# Substitutions in a nanobody against a DUF2188 domain-containing protein

The target is a DUF2188 domain-containing protein from Hyphomicrobiales.

Target sequence: MGKNQHVVSHGERWAVKAEGDSQPLAVYKTQSEAWEKAKSIARKERTEALLHGRDGVIRARNTYGHDPRRVKG

Starting nanobody, numbered sequentially along the chain: QVQLVESGGGLVQAGGSLRLSCTASGRTSDIFAMAWFRQAPGKERDRVSAIFLDLGLIWYHDSVKGRFTISRDNAKNTVYLQMNSLKPEDTAVYYCAAGEGLGLADADDIDYWGQGTQVTVSS

Modelled complex:
Amino acid sequence: MGKNQHVVSHGERWAVKAEGDSQPLAVYKTQSEAWEKAKSIARKERTEALLHGRDGVIRARNTYGHDPRRVKG
Amino acid sequence: QVQLVESGGGLVQAGGSLRLSCTASGRTSDIFAMAWFRQAPGKERDRVSAIFLDLGLIWYHDSVKGRFTISRDNAKNTVYLQMNSLKPEDTAVYYCAAGEGLGLADADDIDYWGQGTQVTVSS
């Protein structure tokens, strides 16, 4: 089961962190770079990507997978 | 331009240890991060560990946490990977990787690759 991916500020830069992990997966110069990487990972893992503003407020959330309602095949 | 030279690979029995080193030369002042990747036959290169030099951050893949330790020599442009409690599953070519930008989350982020050093773990 994949983990949700969080983009959080890191000084003048932006980190991608898997939910529940204390260590960043990677750090990027711009929010856009971090957001695109987080979305790419979440899409492959079929989880969510969450973008946090510098104030800690979630500014965007993209959901790519696991829906409890489940579409019947 | 930057050149990366790995050393320390070899054949070792399961449970053994090896220490890999990677020395960067050239215009190394532009390097912000270094990482170790590995590639088993028929597999893609996977990131094993990374060190973000100016941020003091270290990352380990879950499969090596507690067994592998990345470190650096502050006086040299050299990083090390101490590999303990080796398993046959660790058999791979290990590549040193470096980036002028940050990131290094996957192979697409890498600016410089070494030639690789073979690690073979026999049972």
């Amino acid at each position: 089961m994949g983990k949700n991916q969080h983009v959080v500020s890191h000084g003048e830069r932006w980190a991608v962190k898997a939910e529940g992990d204390s260590q960043p997966l990677a750090v990027y110069k711009t929010q856009s770079e971090a957001w695109e990487k987080a979305k790419s990972i979440a899409r492959k893992e079929r989880t969510e990507a969450l973008l946090h503003g510098r104030d800690g407020v979630i500014r965007a959330r993209n959901t790519y997978g696991h829906d409890p309602r489940r579409v019947k095949g | 331009q930057v050149q990366l030279v790995e050393s320390g690979g070899g054949l070792v029995q399961a449970g053994g240890s090896l220490r890999l080193s990677c020395t960067a030369s050239g215009r190394t002042s532009d390097i912000f991060a270094m990482a170790w990747f590995r590639q088993a036959p028929g597999k893609e290169r996977d990131r094993v560990s990374a060190i973000f030099l100016d941020l003091g951050l270290i990352w380990y893949h879950d499969s090596v946490k507690g067994r592998f330790t990345i470190s650096r020599d502050n006086a040299k442009n050299t990083v090390y990977l101490q590999m303990n409690s080796l398993k046959p599953e660790d058999t791979a070519v290990y590549y040193c990787a470096a980036g002028e930008g940050l990131g290094l989350a996957d192979a697409d982020d890498i600016d410089y690759w070494g030639q690789g050093t073979q690690v073979t773990v026999s049972s």

Every structure here is computed, and every binding outcome is a prediction from a modelled interface rather than a measurement.

## Variant 1: W59→M and G103→E

Introduced into the binder, W59→M and G103→E give a lower predicted affinity. In the parent sequence, W59 of CDR2 rests against target Q23 and L25, while G103 of CDR3 forms a backbone-to-backbone hydrogen bond with target V27. The variant has no reliable modelled pose. Losing the broad aromatic ring or crowding the backbone pairing could be responsible.

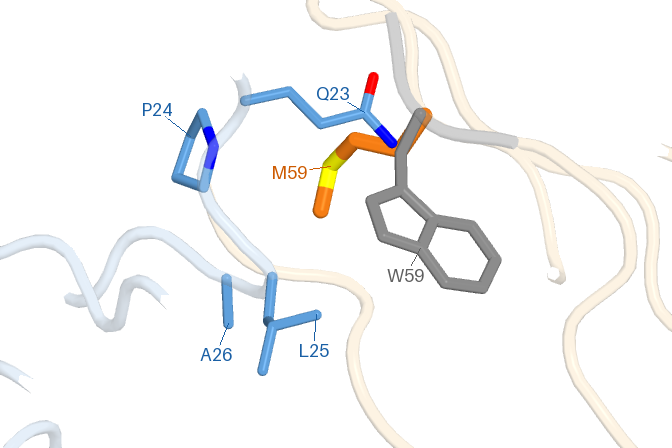
W59→M near target Q23 and L25, with the old side chain gray, the new one orange and target residues blue. Dashes in these pictures mark polar contacts in a single prediction; the discussion ignores those that don't recur across predictions.

## Variant 2: D54→Q and D109→M

Together, D54→Q and D109→M are predicted to destabilize the complex. Binder D54 in CDR2 only grazes target R13, and D109 in CDR3 hydrogen-bonds to target Y28. The new contacts are uncertain, but both substitutions remove a negative charge, and methionine is a poor replacement for a hydrogen-bonding carboxylate.

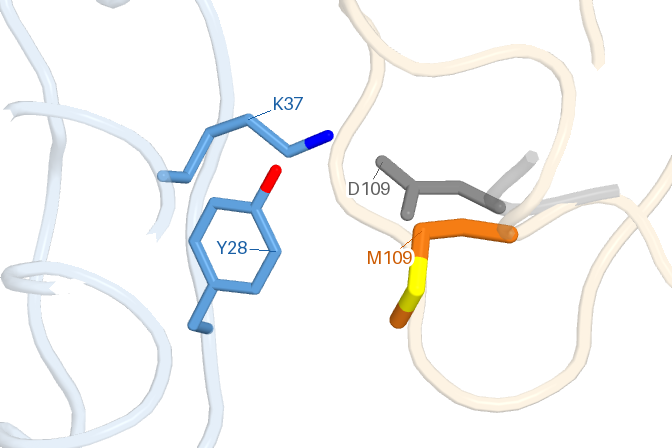
D109→M laid onto the parent's pose, beside target Y28 and K37.

## Variant 3: D54→I and L57→A

With D54→I and L57→A in CDR2, the binder is expected to bind less well. Isoleucine removes the acid near target R13, and alanine shortens the leucine that lies against target P24. Either loss might matter, though the variant cannot be placed with confidence. The starting design remains the parent sequence.

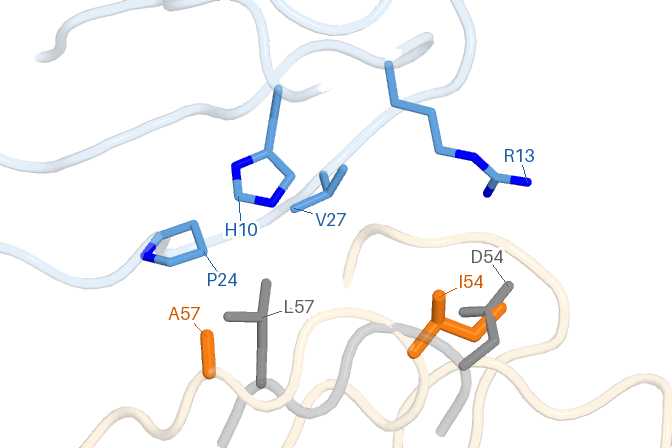
L57→A and D54→I with target H10, R13, P24 and V27.

## Variant 4: L102→Y and A105→V

Introduced into CDR3, L102→Y and A105→V improve the predicted affinity. Binder L102 touches target R13, V27 and Y28. Tyrosine keeps the packing against R13 and V27 and adds a hydrogen bond to R13. Binder V105, like the alanine before it, meets target L25 and K37, but offers more nonpolar surface.

Elsewhere, binder K65 gains a salt bridge with target D21, while binder D109 loses its hydrogen bond to target Y28. The new polar contacts and a snugger fit may both contribute. Both substitutions enter the parent sequence.

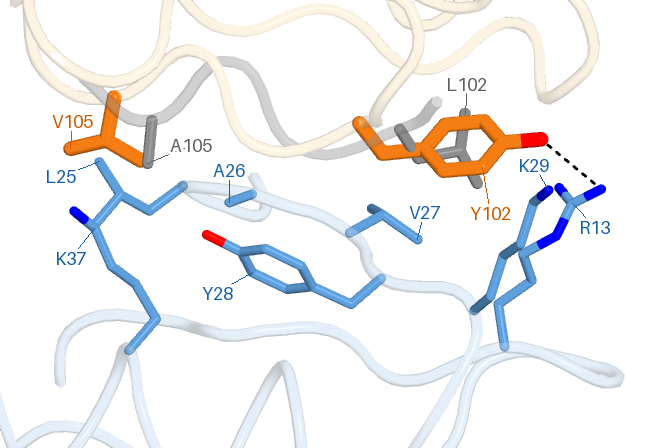
L102→Y and A105→V among target R13, L25, V27, Y28 and K37.

## Variant 5: F32→W and D109→W

The pair F32→W and D109→W strongly destabilizes the modelled complex. Binder F32 in CDR1 has no lasting target contact, whereas D109 forms a salt bridge with target K37 in the current parent sequence. No dependable pose emerges. Trading that lysine's charged partner for a bulky neutral ring is one plausible cost.

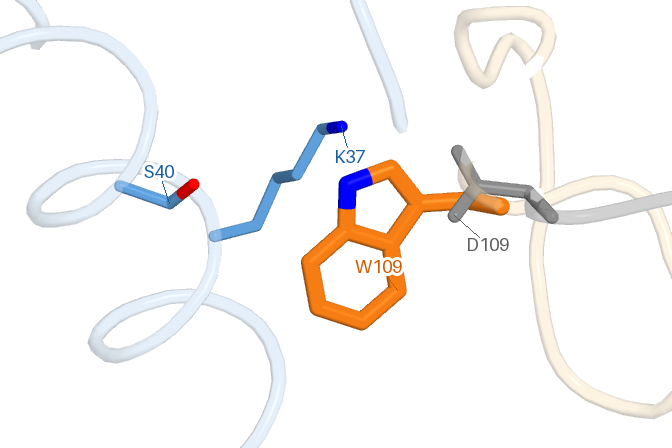
D109→W beside target K37 and S40.

## Variant 6: F52→G and W59→Y

With F52→G and W59→Y in CDR2, the binder is predicted to hold the target more weakly. In the parent sequence, F52 leans on target A26, and W59 covers target Q23 and L25. Glycine deletes one ring and tyrosine shrinks the other, so reduced packing is a reasonable guess, although the variant's placement is unresolved.

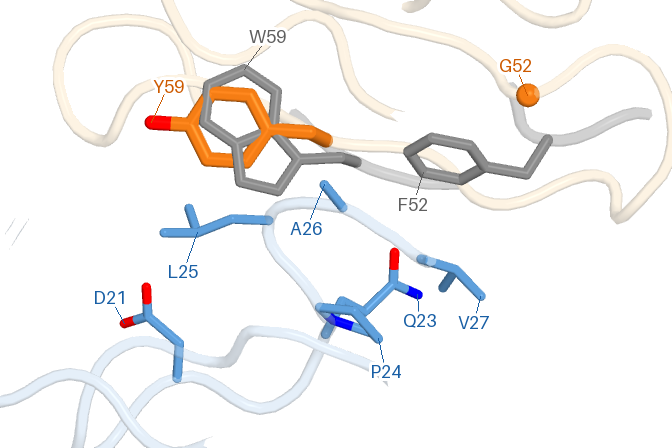
W59→Y and F52→G along target Q23, P24, L25 and A26.

## Variant 7: G103→L and V105→I

Introducing G103→L and V105→I gives a much lower predicted affinity. Binder G103 now skims target residues L25 to Y28, and V105 sits against target L25 and K37. Both substitutions add bulk where CDR3 runs close to the target, which may disturb the loop's fit. There is no trustworthy pose to confirm this.

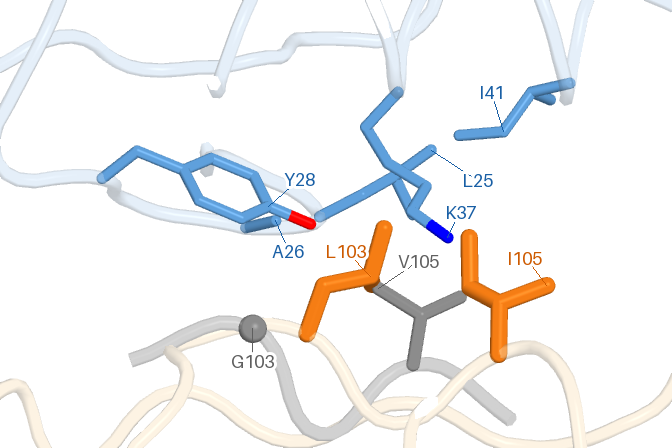
V105→I and G103→L with target L25, A26, Y28, K37 and I41.

## Variant 8: G103→M and V105→T

The computed outcome of G103→M and V105→T is a greatly destabilized complex. Methionine is flexible, but it still puts a long side chain where glycine brushes the target strand. Threonine brings a hydroxyl to valine's contact with target L25 and K37. The binding geometry is again unclear, so the two effects remain conjectural.

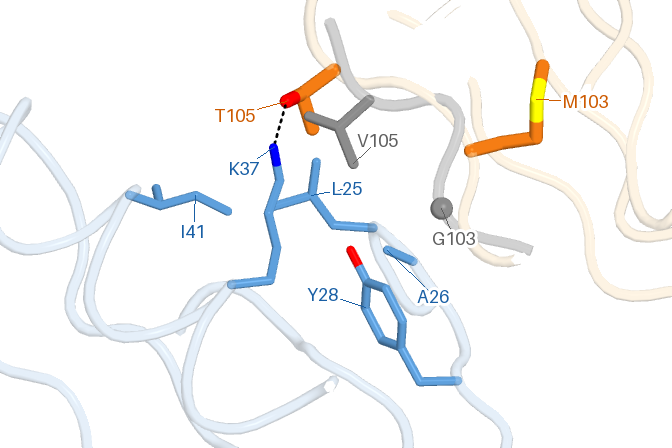
V105→T and G103→M near target L25, A26, Y28 and K37.

## Variant 9: F52→H and V105→T

Carrying F52→H and V105→T, the binder is expected to bind less tightly. Histidine keeps phenylalanine's contact with target A26. Threonine still touches target K37 and even hydrogen-bonds to it, but gives up valine's packing against target L25. Binder Y102 also loses its packing against target R13. The added hydrogen bond apparently does not repay these losses.

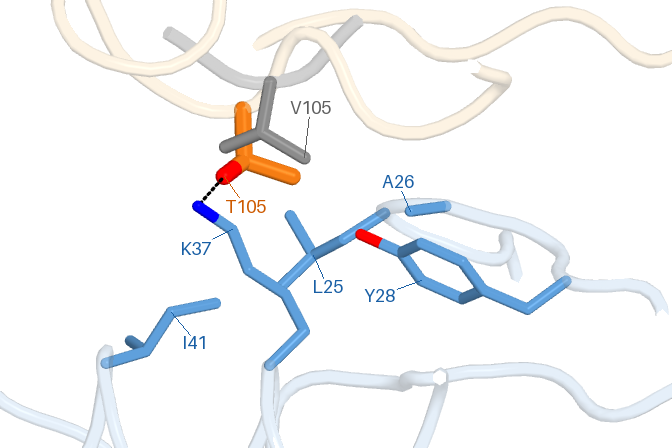
V105→T with target L25, Y28, K37 and I41.

## Variant 10: W59→M and D109→Q

Placed in the binder, W59→M and D109→Q sharply reduce the predicted affinity. Methionine lacks the flat ring that covers target Q23 and L25, and neutral glutamine cannot reproduce the salt bridge to target K37. This reading rests on the parent's contacts, since the variant finds no convincing pose.

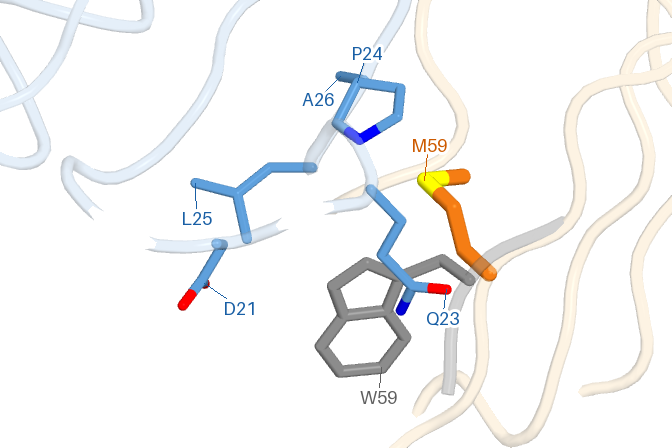
W59→M beside target D21, Q23 and L25.

## Variant 11: E100→P and I110→V

Together, E100→P and I110→V are predicted to stabilize the complex. Neither CDR3 position touches the target steadily, before or after. However, binder Y102 gains a backbone-to-backbone hydrogen bond with target V27. Proline restricts backbone motion and valine trims a side chain, so the pair may settle the loop into a shape that suits the target strand. Both are carried forward.

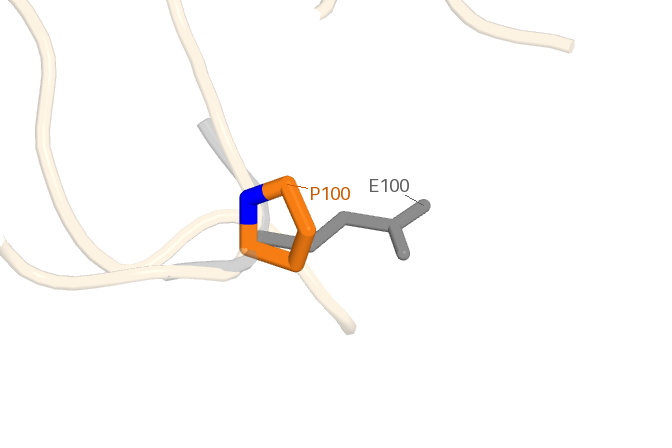
E100→P, with no target residue near enough to draw.

## Variant 12: F32→A and I58→T

With F32→A and I58→T in place, the binder is predicted to bind far better. Position 32 in CDR1 makes no steady target contact with either side chain, and position 58 in CDR2 stays in marginal contact with target Q23.

Binder D62, in the framework, gains a salt bridge with target K3. Meanwhile, binder F52 and L57 lose their packing against target A26 and H10, respectively, and binder D54 loses a salt bridge with target R13. The binder may sit differently, but these contacts do not explain so large a gain. Both substitutions join the parent sequence.

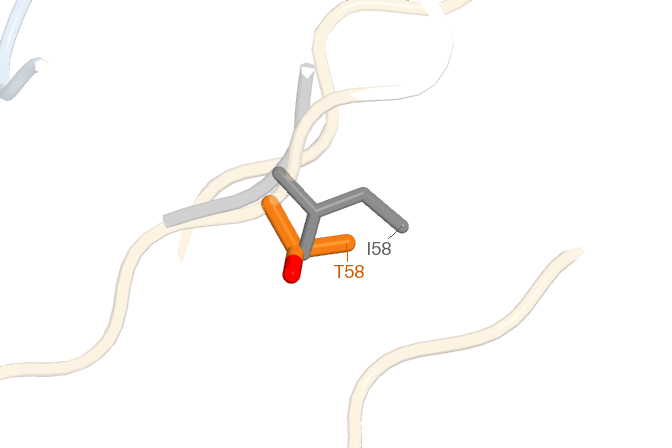
I58→T, with no target residue close enough to appear.

## Variant 13: L57→W and Y102→W

Introduced together, L57→W and Y102→W severely compromise the predicted affinity. Binder W57 presses against target H10, P24 and V27, which leucine only grazes, and binder F52 and L55 gain packing too. But W102 lies against target Y28, abandoning tyrosine's contacts with target R13 and V27, including the backbone hydrogen bond.

The salt bridges from binder D62 and K65 to target K3 and D21 also disappear. Extra CDR2 packing seems a poor exchange for these interactions.

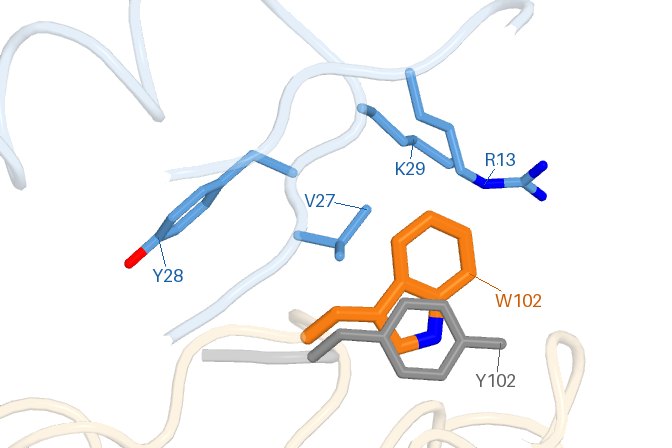
Y102→W among target R13, V27, Y28 and K29.

## Variant 14: L57→Q and Y102→M

The pair L57→Q and Y102→M leaves the predicted stability of the complex about the same. Binder Q57 replaces leucine's glancing contacts with a hydrogen bond to target H10. M102 loses the packing against target R13 but keeps both the packing and the backbone bond with target V27. Compared with the previous variant, this suggests that holding V27 matters more than having a ring. The parent sequence is retained.

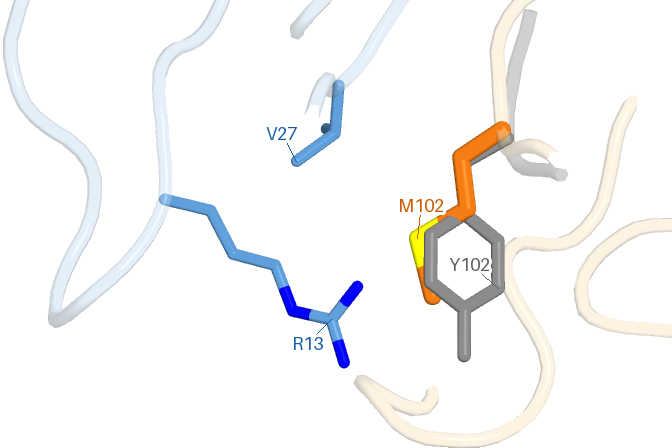
Y102→M beside target R13 and V27.

## Variant 15: F52→Y and G103→L

With F52→Y and G103→L, the binder is expected to bind far more weakly. In the parent sequence, F52 lightly touches target P24 to A26, and G103 skims target L25 to Y28. The variant yields no credible pose. Its decline fits the earlier replacements of G103, although the added hydroxyl at position 52 could contribute.

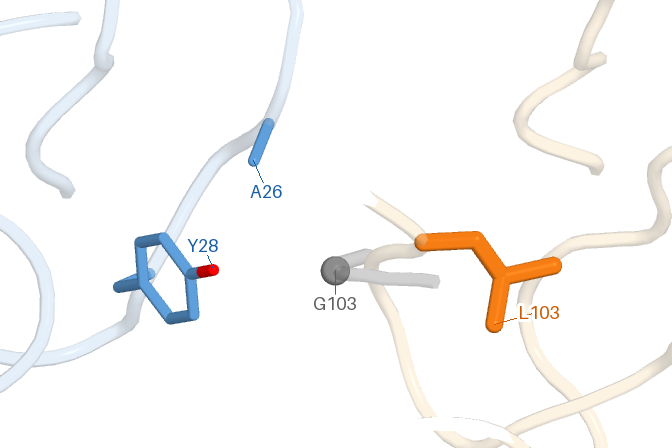
G103→L laid onto the parent's pose, next to target A26 and Y28.

## Variant 16: L55→I and D106→N

Introducing L55→I and D106→N greatly lowers the computed affinity. In CDR2, isoleucine keeps leucine's contact with target V27 and also reaches target R13. In CDR3, asparagine reduces the salt bridge with target K37 to a hydrogen bond. The salt bridges of binder D62 and K65 vanish, as does the backbone bond from Y102 to target V27. Even conservative substitutions, it appears, can unsettle distant contacts.

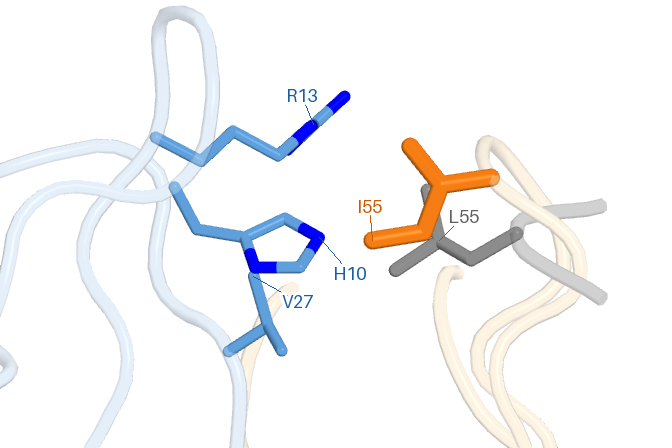
L55→I with target H10, R13 and V27.

## Variant 17: F52→H and L55→A

The predicted outcome of F52→H and L55→A is a much less stable complex. Binder H52 now lies against target V27, while A55 loses leucine's hold on that residue. Binder L57 also reaches V27, and binder D54 regains its salt bridge with target R13. However, binder Y102 shifts its packing from target R13 to Y28, and the D62 and K65 salt bridges break, which may outweigh the gains.

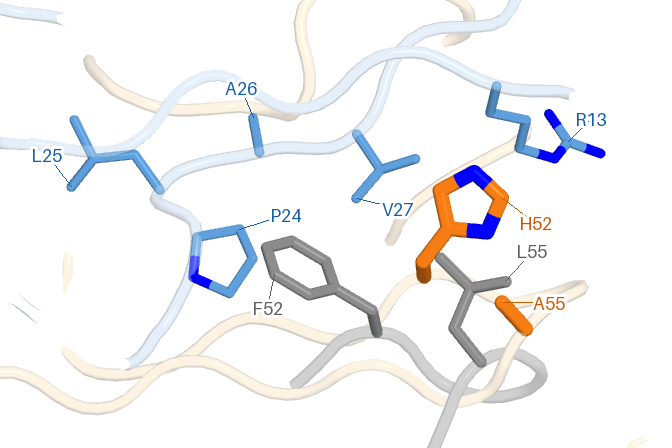
F52→H and L55→A near target R13, P24, A26 and V27.

## Variant 18: Y102→K and G103→N

With Y102→K and G103→N in CDR3, the binder is predicted to bind far less well. Asparagine makes fuller contact than glycine, resting against target A26 and V27 and hydrogen-bonding to the V27 backbone. Lysine, though, loses tyrosine's packing and backbone bond and merely brushes target Y28. Its positive charge may be unwelcome near target R13, or asparagine may displace it.

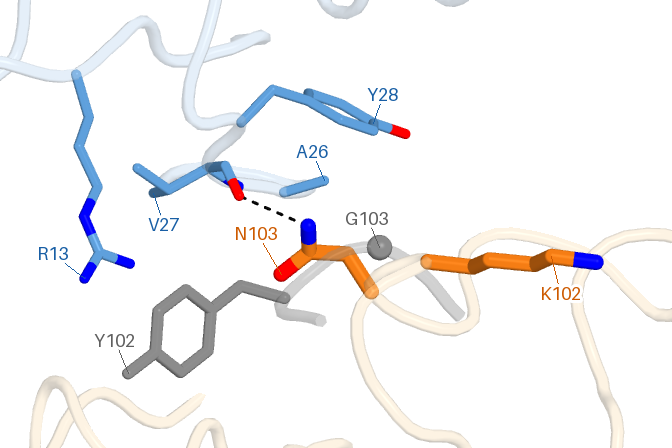
G103→N and Y102→K with target R13, A26, V27 and Y28.

## What this target wants from a binder

The best design is variant 12, which carries F32→A, I58→T, E100→P, L102→Y, A105→V and I110→V and is predicted to bind far better than the start.

Final sequence: QVQLVESGGGLVQAGGSLRLSCTASGRTSDIAAMAWFRQAPGKERDRVSAIFLDLGLTWYHDSVKGRFTISRDNAKNTVYLQMNSLKPEDTAVYYCAAGPGYGLVDADDVDYWGQGTQVTVSS

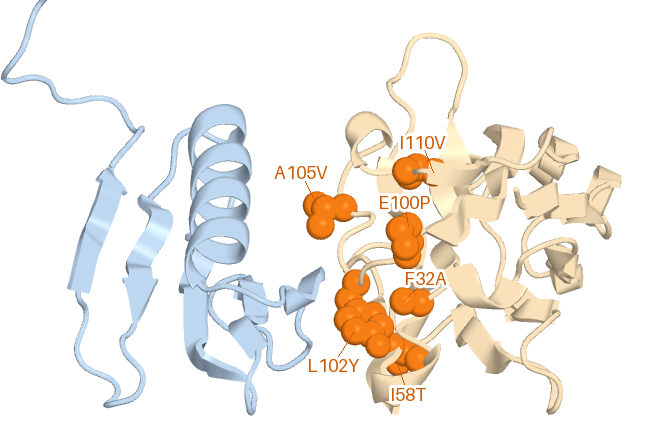
The final complex, with the target pale blue, the binder pale orange and side chains that differ from the start as orange spheres.

The predictions favor a binder that follows the target from Q23 to Y28. Binder W59 supplies a broad ring over target Q23 and L25, and L55 supplies nonpolar contact with target V27. In the framework, R47 hydrogen-bonds to the backbone of target L25, and the Y60 backbone bonds to target Q23.

In CDR3, they favor a residue at 102 that packs against target V27 and preserves the backbone bond, as tyrosine and methionine do, along with glycine at 103 and a compact nonpolar valine at 105. Complementary charges complete the interface: binder D106 and D109 pair with target K37, binder D62 with target K3, and binder K65 with target D21.

The predictions disfavor adding a side chain at 103, shrinking W59, neutralizing D106 or D109, placing tryptophan or lysine at 102, and gaining local packing at the expense of the framework salt bridges. Positions with little or no target contact, such as 32, 58, 100 and 110, are worth exploring. Because every variant changes two residues, each single-position preference remains an inference.